User: The target is a DnaA N-terminal domain-containing protein from Gemmatimonadota, possibly just one domain of it. Its site is a mostly helical surface that mixes charged, polar and hydrophobic side chains.

Target sequence: MTMIPTRWRTLVHDQLESAQRRAQQAERHLADDDGGRALQEAYPAVVAGATIRVWIESPPWQHVMTPEAMHRRVQENLPSLFAALAGMDVQQVLTSPWRTTDARKYVVEARGFIDATAELTAPWLAQK

Starting minibinder, 63 residues: MSRRLRRVLARLARLFDEFPESGDFTEVLSEIVRVMSSDDDDDRRLERRLERIIRRIERYLAR

Predicted structure:
């Protein structure tokens, strides 16, 4: 079991909470039939989750990682649908029209990914 | 941890979602990691260093 500094635990907790709120907002946008805005909320939430997973795998308070390695590791931790988007012009894709039925697949994946990330972080956040 | 440092960390956490996935974000993230991983226990010094990074992010986002 690895000790996590208090400031890092605080940052991870706040970042995870923000990602969870964005996933909830994405679900609200689906309910409002706004697939584009739903995806625009889901993508940053997934990136935050992937970043947290990289930190758990290679805790930055123990191991220094170059910026390029960090970016690569975040990309490798994206869930399937979002990983496919990362190979494209993400900003163009996120601002395009989206049918709600298509966007729902991404929002569902984002929610599951963030829930699973929360489970992975729980032992780390419980430390005192 | 001081209340000011805690507020700075909360602000930083929210800004992560807005910063683009680019070379600029990678560099800023590396700087954040460096500050957060230092042996410095002085909350005021940590607060000031992190606030400089936050201002840099905010200037970038205002463009």

How does this binder sit on the site?

Reply: All structures and mutation effects here are inferred from computational predictions, not measured. The binder's first helix lies along the target from Arg7 to Arg22 and reaches Trp55. Its second helix meets target Pro60, Pro67 and Met70, and places binder Met36 against target Arg7, Trp8 and Leu11. This design is the baseline until a step improves on it.

User: The first step changes binder arginine 6 to lysine. Is that a gain, a loss or neutral for predicted binding?

Reply: Neutral. In the first helix, Arg6 only grazes target Thr10, and lysine keeps the positive charge without making a lasting contact. The baseline stays.

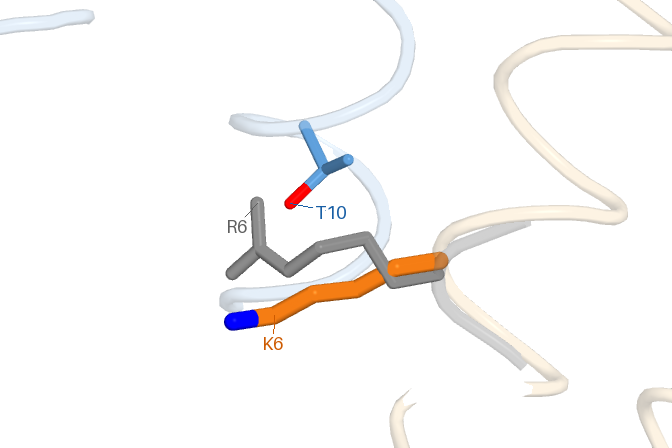
Arginine 6 to lysine is shown near target Thr10, with the old side chain gray, the new one orange and the target blue. In every panel, a dashed line is a polar contact in that particular model; the text follows the consensus of the predictions, so the two can differ.

User: Is leucine 9 to glutamate, with leucine 29 to methionine, expected to increase affinity?

Reply: No; a large decrease is expected. Binder Leu9 rests on target Arg7 and Thr10, and binder Leu29, in the second helix, on target Met70. The variant has no reliable placement. A charge may be unwelcome where leucine packs, but either mutation could be responsible.

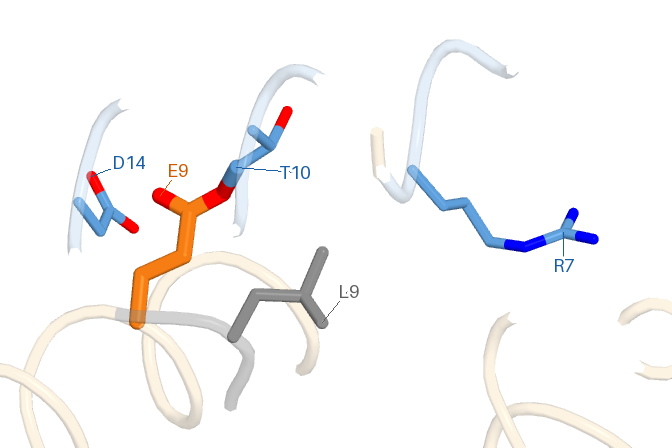
Leucine 9 to glutamate is shown with target Arg7, Thr10 and Asp14.

User: Could leucine 9 to tryptophan, with leucine 12 to valine, boost binding?

Reply: No, it is predicted to reduce binding. These first-helix leucines together cover target Arg7, Thr10 and Leu11, and without them the binding mode is uncertain. Tryptophan may crowd this patch, or the shorter valine may fail to reach target Leu11.

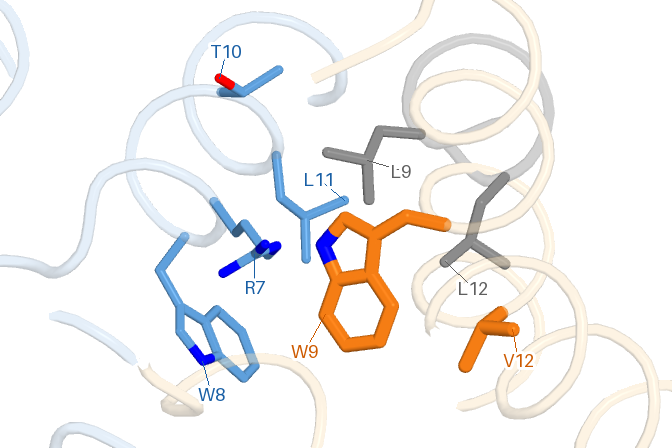
Leucine 9 to tryptophan and leucine 12 to valine appear with target Arg7, Trp8, Thr10 and Leu11.

User: How would you label aspartate 40 to glutamate: gain, loss or neutral?

Reply: Neutral, by prediction. This binder loop residue only brushes target Arg7 with either acidic side chain, so the extra length seems to offer nothing. The mutation is not kept.

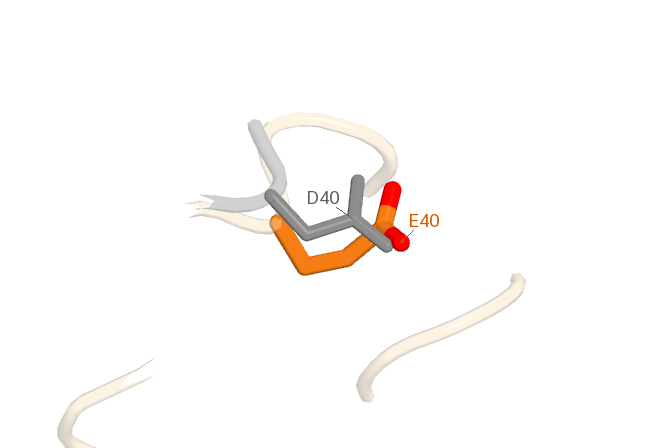
Aspartate 40 to glutamate is shown with no target residue close enough to draw.

User: Is aspartate 17 to glutamate, with methionine 36 to arginine, expected to raise affinity?

Reply: No; a steep drop is expected. Binder Asp17 hydrogen-bonds to target Ser18 and forms a salt bridge with target Arg22, while binder Met36 nestles against target Arg7, Trp8 and Leu11. The variant cannot be placed with confidence. Putting a positive charge beside target Arg7 is a plausible cause, though the longer acid may also contribute.

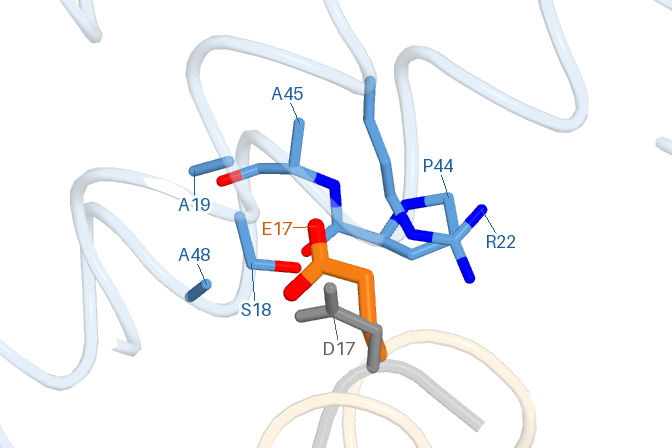
Aspartate 17 to glutamate is overlaid on the earlier pose, near target Ser18, Arg22, Pro44 and Ala48.

User: Could leucine 9 to methionine alone strengthen binding?

Reply: No, weaker binding is predicted. Leucine's packing on target Arg7 and Thr10 gives way to an uncertain pose. Methionine is also hydrophobic, so shape probably matters here: a flexible, unbranched chain may fit less well than a branched one.

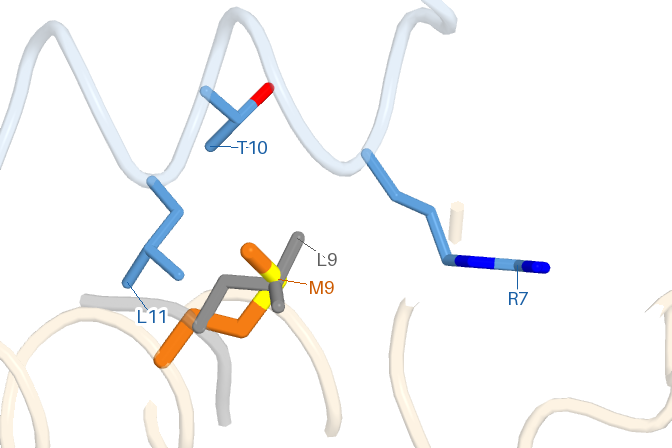
Leucine 9 to methionine is shown with target Arg7, Thr10 and Leu11.

User: Is arginine 14 to aspartate, with proline 20 to phenylalanine, a gain, a loss or neutral?

Reply: A large predicted gain, and this becomes the baseline. Neither original first-helix residue has a steady target contact. Binder Asp14 now hydrogen-bonds to target Ser18, forms a salt bridge with target Arg21 and makes a backbone hydrogen bond with target Arg22. Binder Phe20 lies against target Val47, His71, Val74 and Gln75.

Nearby, binder Asp17 trades its bond to target Ser18 and packing on Arg22 for a bond to target Gln15 and packing on Pro44. Binder Ala10 gains a backbone hydrogen bond with target Asp14. An acid facing arginines and a ring covering valines both make chemical sense, but their shares cannot be separated.

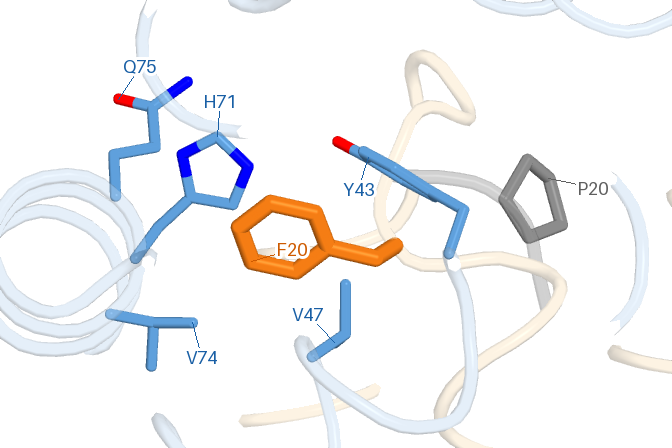
Proline 20 to phenylalanine is shown with target Tyr43, Val47, His71, Val74 and Gln75.

User: Is alanine 10 to methionine, with glutamate 18 to aspartate, expected to increase affinity?

Reply: No; a decrease is expected. In the first helix, Met10 keeps the backbone bond with target Asp14 and adds packing there. Binder Asp18 keeps the salt bridge to target Arg22 but no longer packs against it, and binder Val33 loses target Trp8. The lost packing may outweigh what methionine adds.

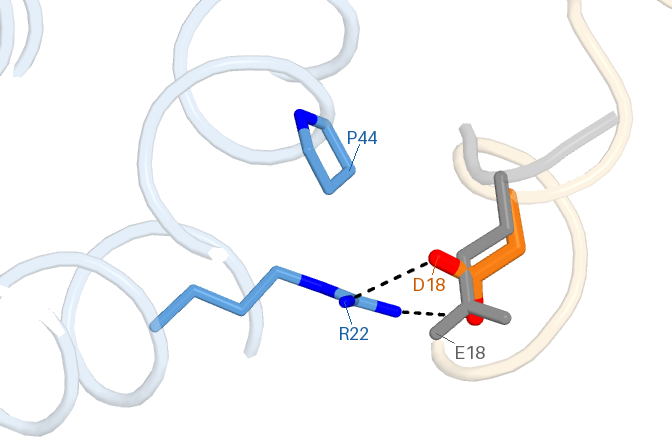
Glutamate 18 to aspartate is shown with target Arg22 and Pro44.

User: Could alanine 10 to tyrosine, with serine 30 to valine, boost binding?

Reply: No, predicted binding falls sharply. Binder Tyr10 leans on target Asp14 but loses alanine's backbone bond. In the second helix, Val30 touches target Pro67 as serine does, and binder Ser37 gains a hydrogen bond to target Trp8. The bulky ring may disturb the first helix's close approach, although valine cannot be excluded as a cause.

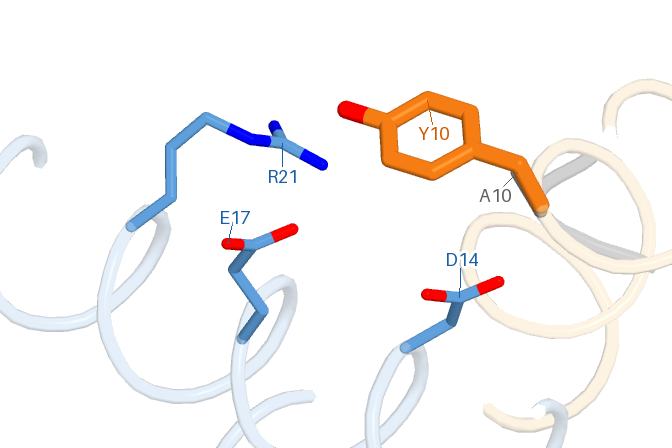
Alanine 10 to tyrosine is shown with target Asp14, Glu17 and Arg21.

User: Gain, loss or neutral for methionine 36 to leucine?

Reply: A predicted loss. Leucine still packs against target Arg7 and Trp8, but loses target Leu11 and the backbone bond with Trp8. A new hydrogen bond from binder Ser37 to target Trp8 does not compensate. This spot seems to need methionine's longer, flexible reach.

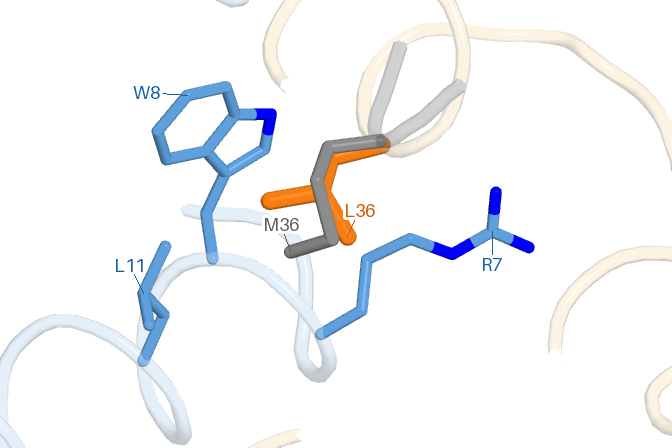
Methionine 36 to leucine is shown with target Arg7, Trp8 and Leu11.

User: Is methionine 1 to arginine, with serine 38 to aspartate, expected to improve affinity?

Reply: No; a large decrease is expected. Both sit in binder loops. Met1 packs against target Thr6, Arg7 and Thr10, whereas arginine finds no stable partner, perhaps repelled by target Arg7. Binder Asp38 retains serine's backbone bond with that arginine, and binder Arg6 gains a salt bridge to target Asp14. The lost packing is a plausible cause, but it is not isolated.

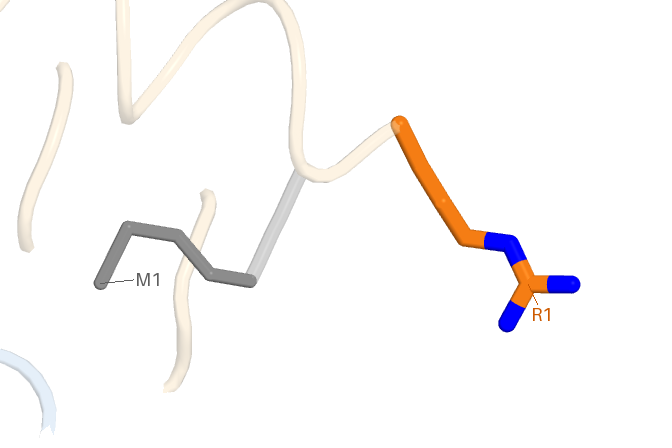
Methionine 1 to arginine is shown with the old binder laid onto the new pose and no target residue near enough to draw.

User: Could aspartate 17 to isoleucine, with methionine 36 to tyrosine, tighten binding?

Reply: No, much weaker binding is predicted, with no dependable pose. Binder Asp17 hydrogen-bonds to target Gln15 while touching target Pro44, Val47 and Ala48, and isoleucine's side chain cannot make that bond. A rigid tyrosine may also fit poorly in methionine's place by target Arg7, Trp8 and Leu11.

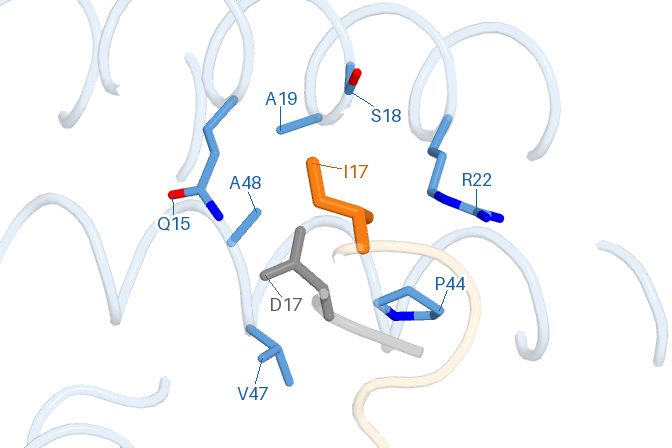
Aspartate 17 to isoleucine is shown with target residues including Gln15, Pro44, Val47 and Ala48.

User: Which label fits alanine 10 to leucine with alanine 13 to methionine?

Reply: A large predicted loss. Binder Leu10 packs against target Asp14 without the backbone bond. Binder Met13 keeps target Gln15 but exchanges target Asp14 for Trp55. New contacts appear, including binder Arg6 with target Asp14, yet binder Met1 loses target Thr6, binder Leu9 loses target Thr10, and binder Asp14 loses its salt bridge to target Arg21. Larger side chains on this face probably shift the first helix.

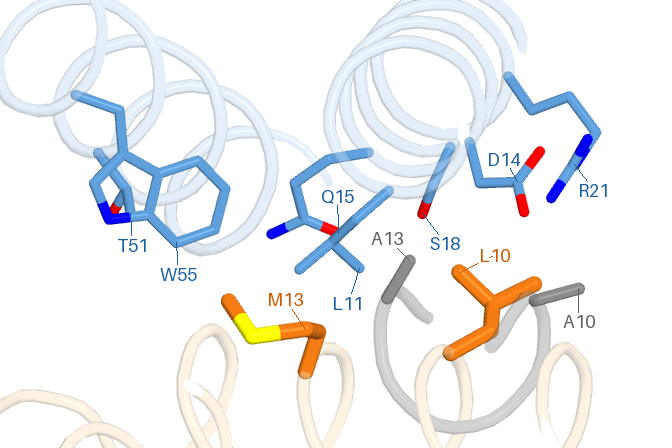
Alanine 10 to leucine and alanine 13 to methionine appear with target residues including Asp14, Gln15, Arg21 and Trp55.

User: Is phenylalanine 25 to tyrosine expected to increase affinity?

Reply: Yes, an increase is expected, and the mutation joins the baseline. Either ring, in the second helix, rests on target His71. Binder Leu29 gains packing on target Pro67 and binder Ser37 bonds to target Trp8, while binder Phe16 loses target Thr51. The hydroxyl makes no evident bond to the target, so the local contacts do not explain the gain; the helix may settle slightly differently.

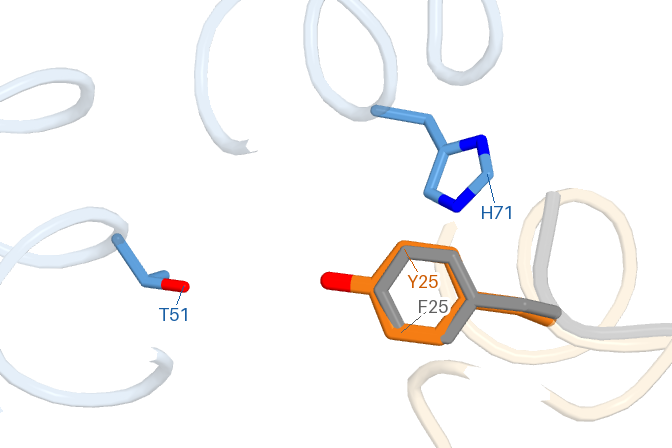
Phenylalanine 25 to tyrosine is shown with target Thr51 and His71.

User: Could leucine 9 to isoleucine, with glutamate 18 to glutamine, boost binding?

Reply: Yes, predicted binding improves, and both mutations carry forward. Binder Ile9 touches target Leu11 as well as Thr10, consistent with a branched hydrophobic side chain suiting this spot. Binder Gln18 keeps the packing on target Arg22 and Pro44 without the salt bridge, suggesting that length matters more than charge there. Binder Val35 gains a backbone bond with target Arg7, while some contacts lapse, including binder Leu12 with target Leu11. Neither mutation can take sole credit.

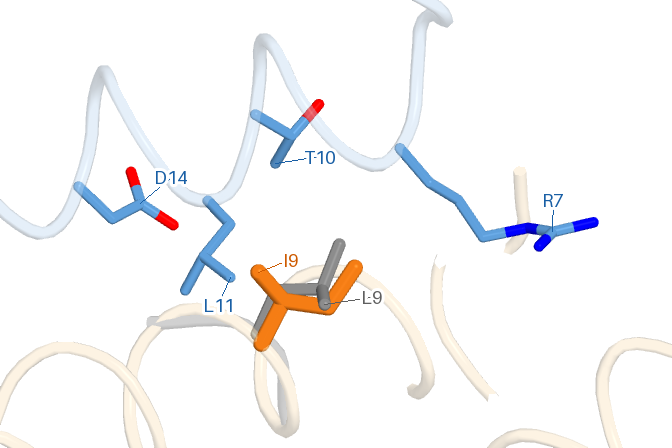
Leucine 9 to isoleucine is shown with target Arg7, Thr10, Leu11 and Asp14.

User: Is methionine 36 to tyrosine, with arginine 63 to leucine, a gain, a loss or neutral?

Reply: A large predicted loss, and the pose becomes uncertain. Tyrosine may again be too bulky where binder Met36 meets target Arg7, Trp8 and Leu11. However, the step also removes the binder's terminal Arg63, which hydrogen-bonds to target Gln91.

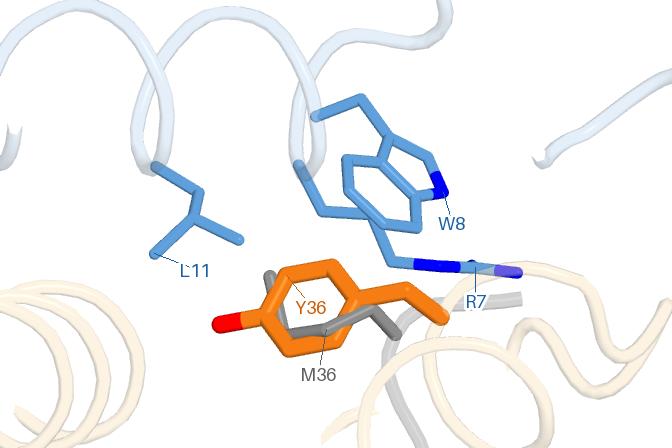
Methionine 36 to tyrosine is shown with target Arg7, Trp8 and Leu11.

User: Is tyrosine 25 to leucine expected to raise affinity?

Reply: No; a large decrease is expected. Leucine loses the ring's hold on target His71. Binder Gln18 also loses target Arg22 and Pro44, and binder Phe20 loses target Val47, despite added packing by binder Met1 and Phe16. Since both phenylalanine and tyrosine reach the histidine, an aromatic ring probably helps seat this end of the binder.

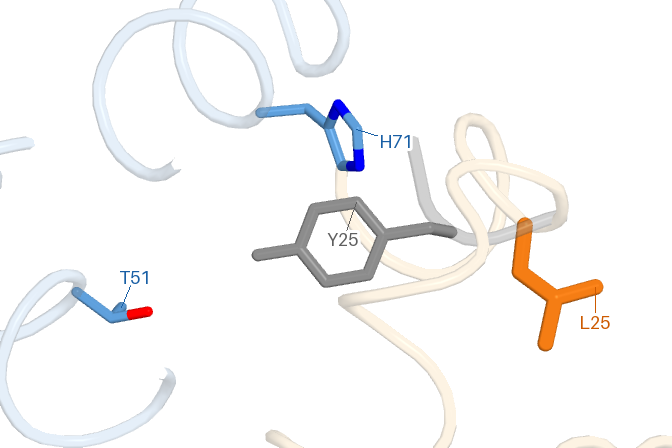
Tyrosine 25 to leucine is shown with target Thr51 and His71.

User: Could alanine 13 to glutamine, with leucine 46 to tryptophan, strengthen binding?

Reply: No, it is predicted to weaken binding greatly. Binder Ala13 sits against target Asp14 and Gln15, and binder Leu46, in the third helix, against target Arg7. No convincing pose emerges for the variant. Both replacements are larger, so crowding at either place is possible.

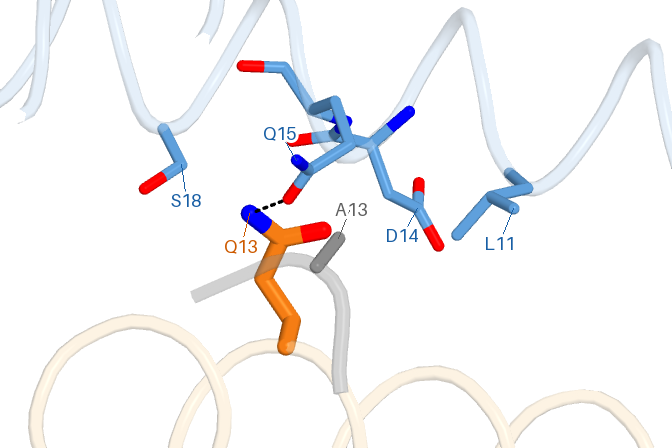
Alanine 13 to glutamine is shown with target Leu11, Asp14, Gln15 and Ser18.

User: How would you label phenylalanine 20 to asparagine?

Reply: A large predicted loss. Asparagine retains target Val47 but gives up target His71, Val74 and Gln75. Binder Asp14 also loses its bonds to target Ser18 and Arg22, and new contacts from binder Ile9, Phe16 and Asp17 do not make up for it. A small polar side chain apparently cannot cover this patch as the ring does.

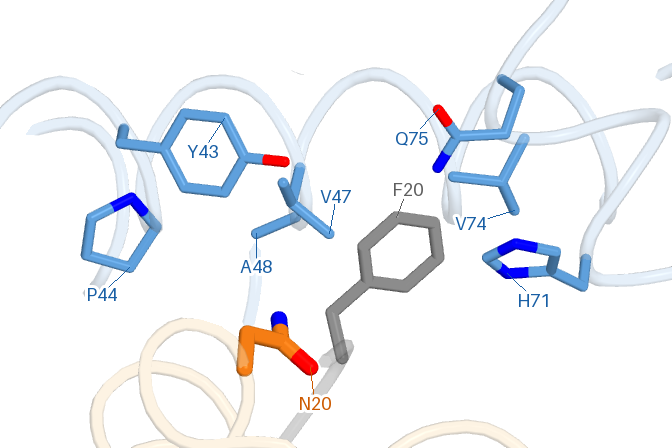
Phenylalanine 20 to asparagine is shown with target residues including Val47, His71, Val74 and Gln75.

User: Which design comes out best overall?

Reply: The one combining leucine 9 to isoleucine, arginine 14 to aspartate, glutamate 18 to glutamine, proline 20 to phenylalanine and phenylalanine 25 to tyrosine. Its predicted binding is far better than the start's, and its interface is modelled with confidence.

Its sequence: MSRRLRRVIARLADLFDQFFESGDYTEVLSEIVRVMSSDDDDDRRLERRLERIIRRIERYLAR

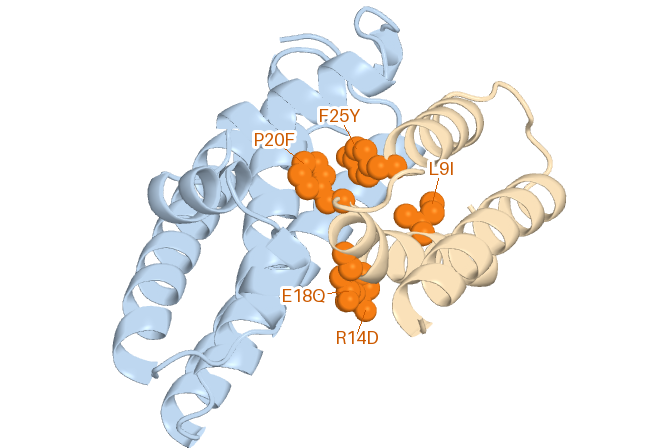
The final complex shows the target in pale blue and the binder in pale orange, with side chains that differ from the start as orange spheres.

User: What does this target want from a binder?

Reply: The predictions favor phenylalanine at binder position 20, over target Val47, His71, Val74 and Gln75, and an aromatic ring at 25, preferably tyrosine, against target His71. They favor methionine at binder position 36, by target Arg7, Trp8 and Leu11, and a branched hydrophobic residue at 9, by target Thr10. Single mutations support each of these.

With less certainty, because the evidence comes from paired mutations, they favor binder Asp14 facing target Arg21 and Arg22, binder Asp17 bonding to target Gln15, and binder Gln18 packing on target Arg22 and Pro44. The same goes for keeping the binder's Met1 and its small Ala10 and Ala13.

On the binder, the predictions argue against adding bulk at 10 or 13, removing the rings at 20 or 25, replacing Met36, or putting charge at the hydrophobic positions near target Arg7.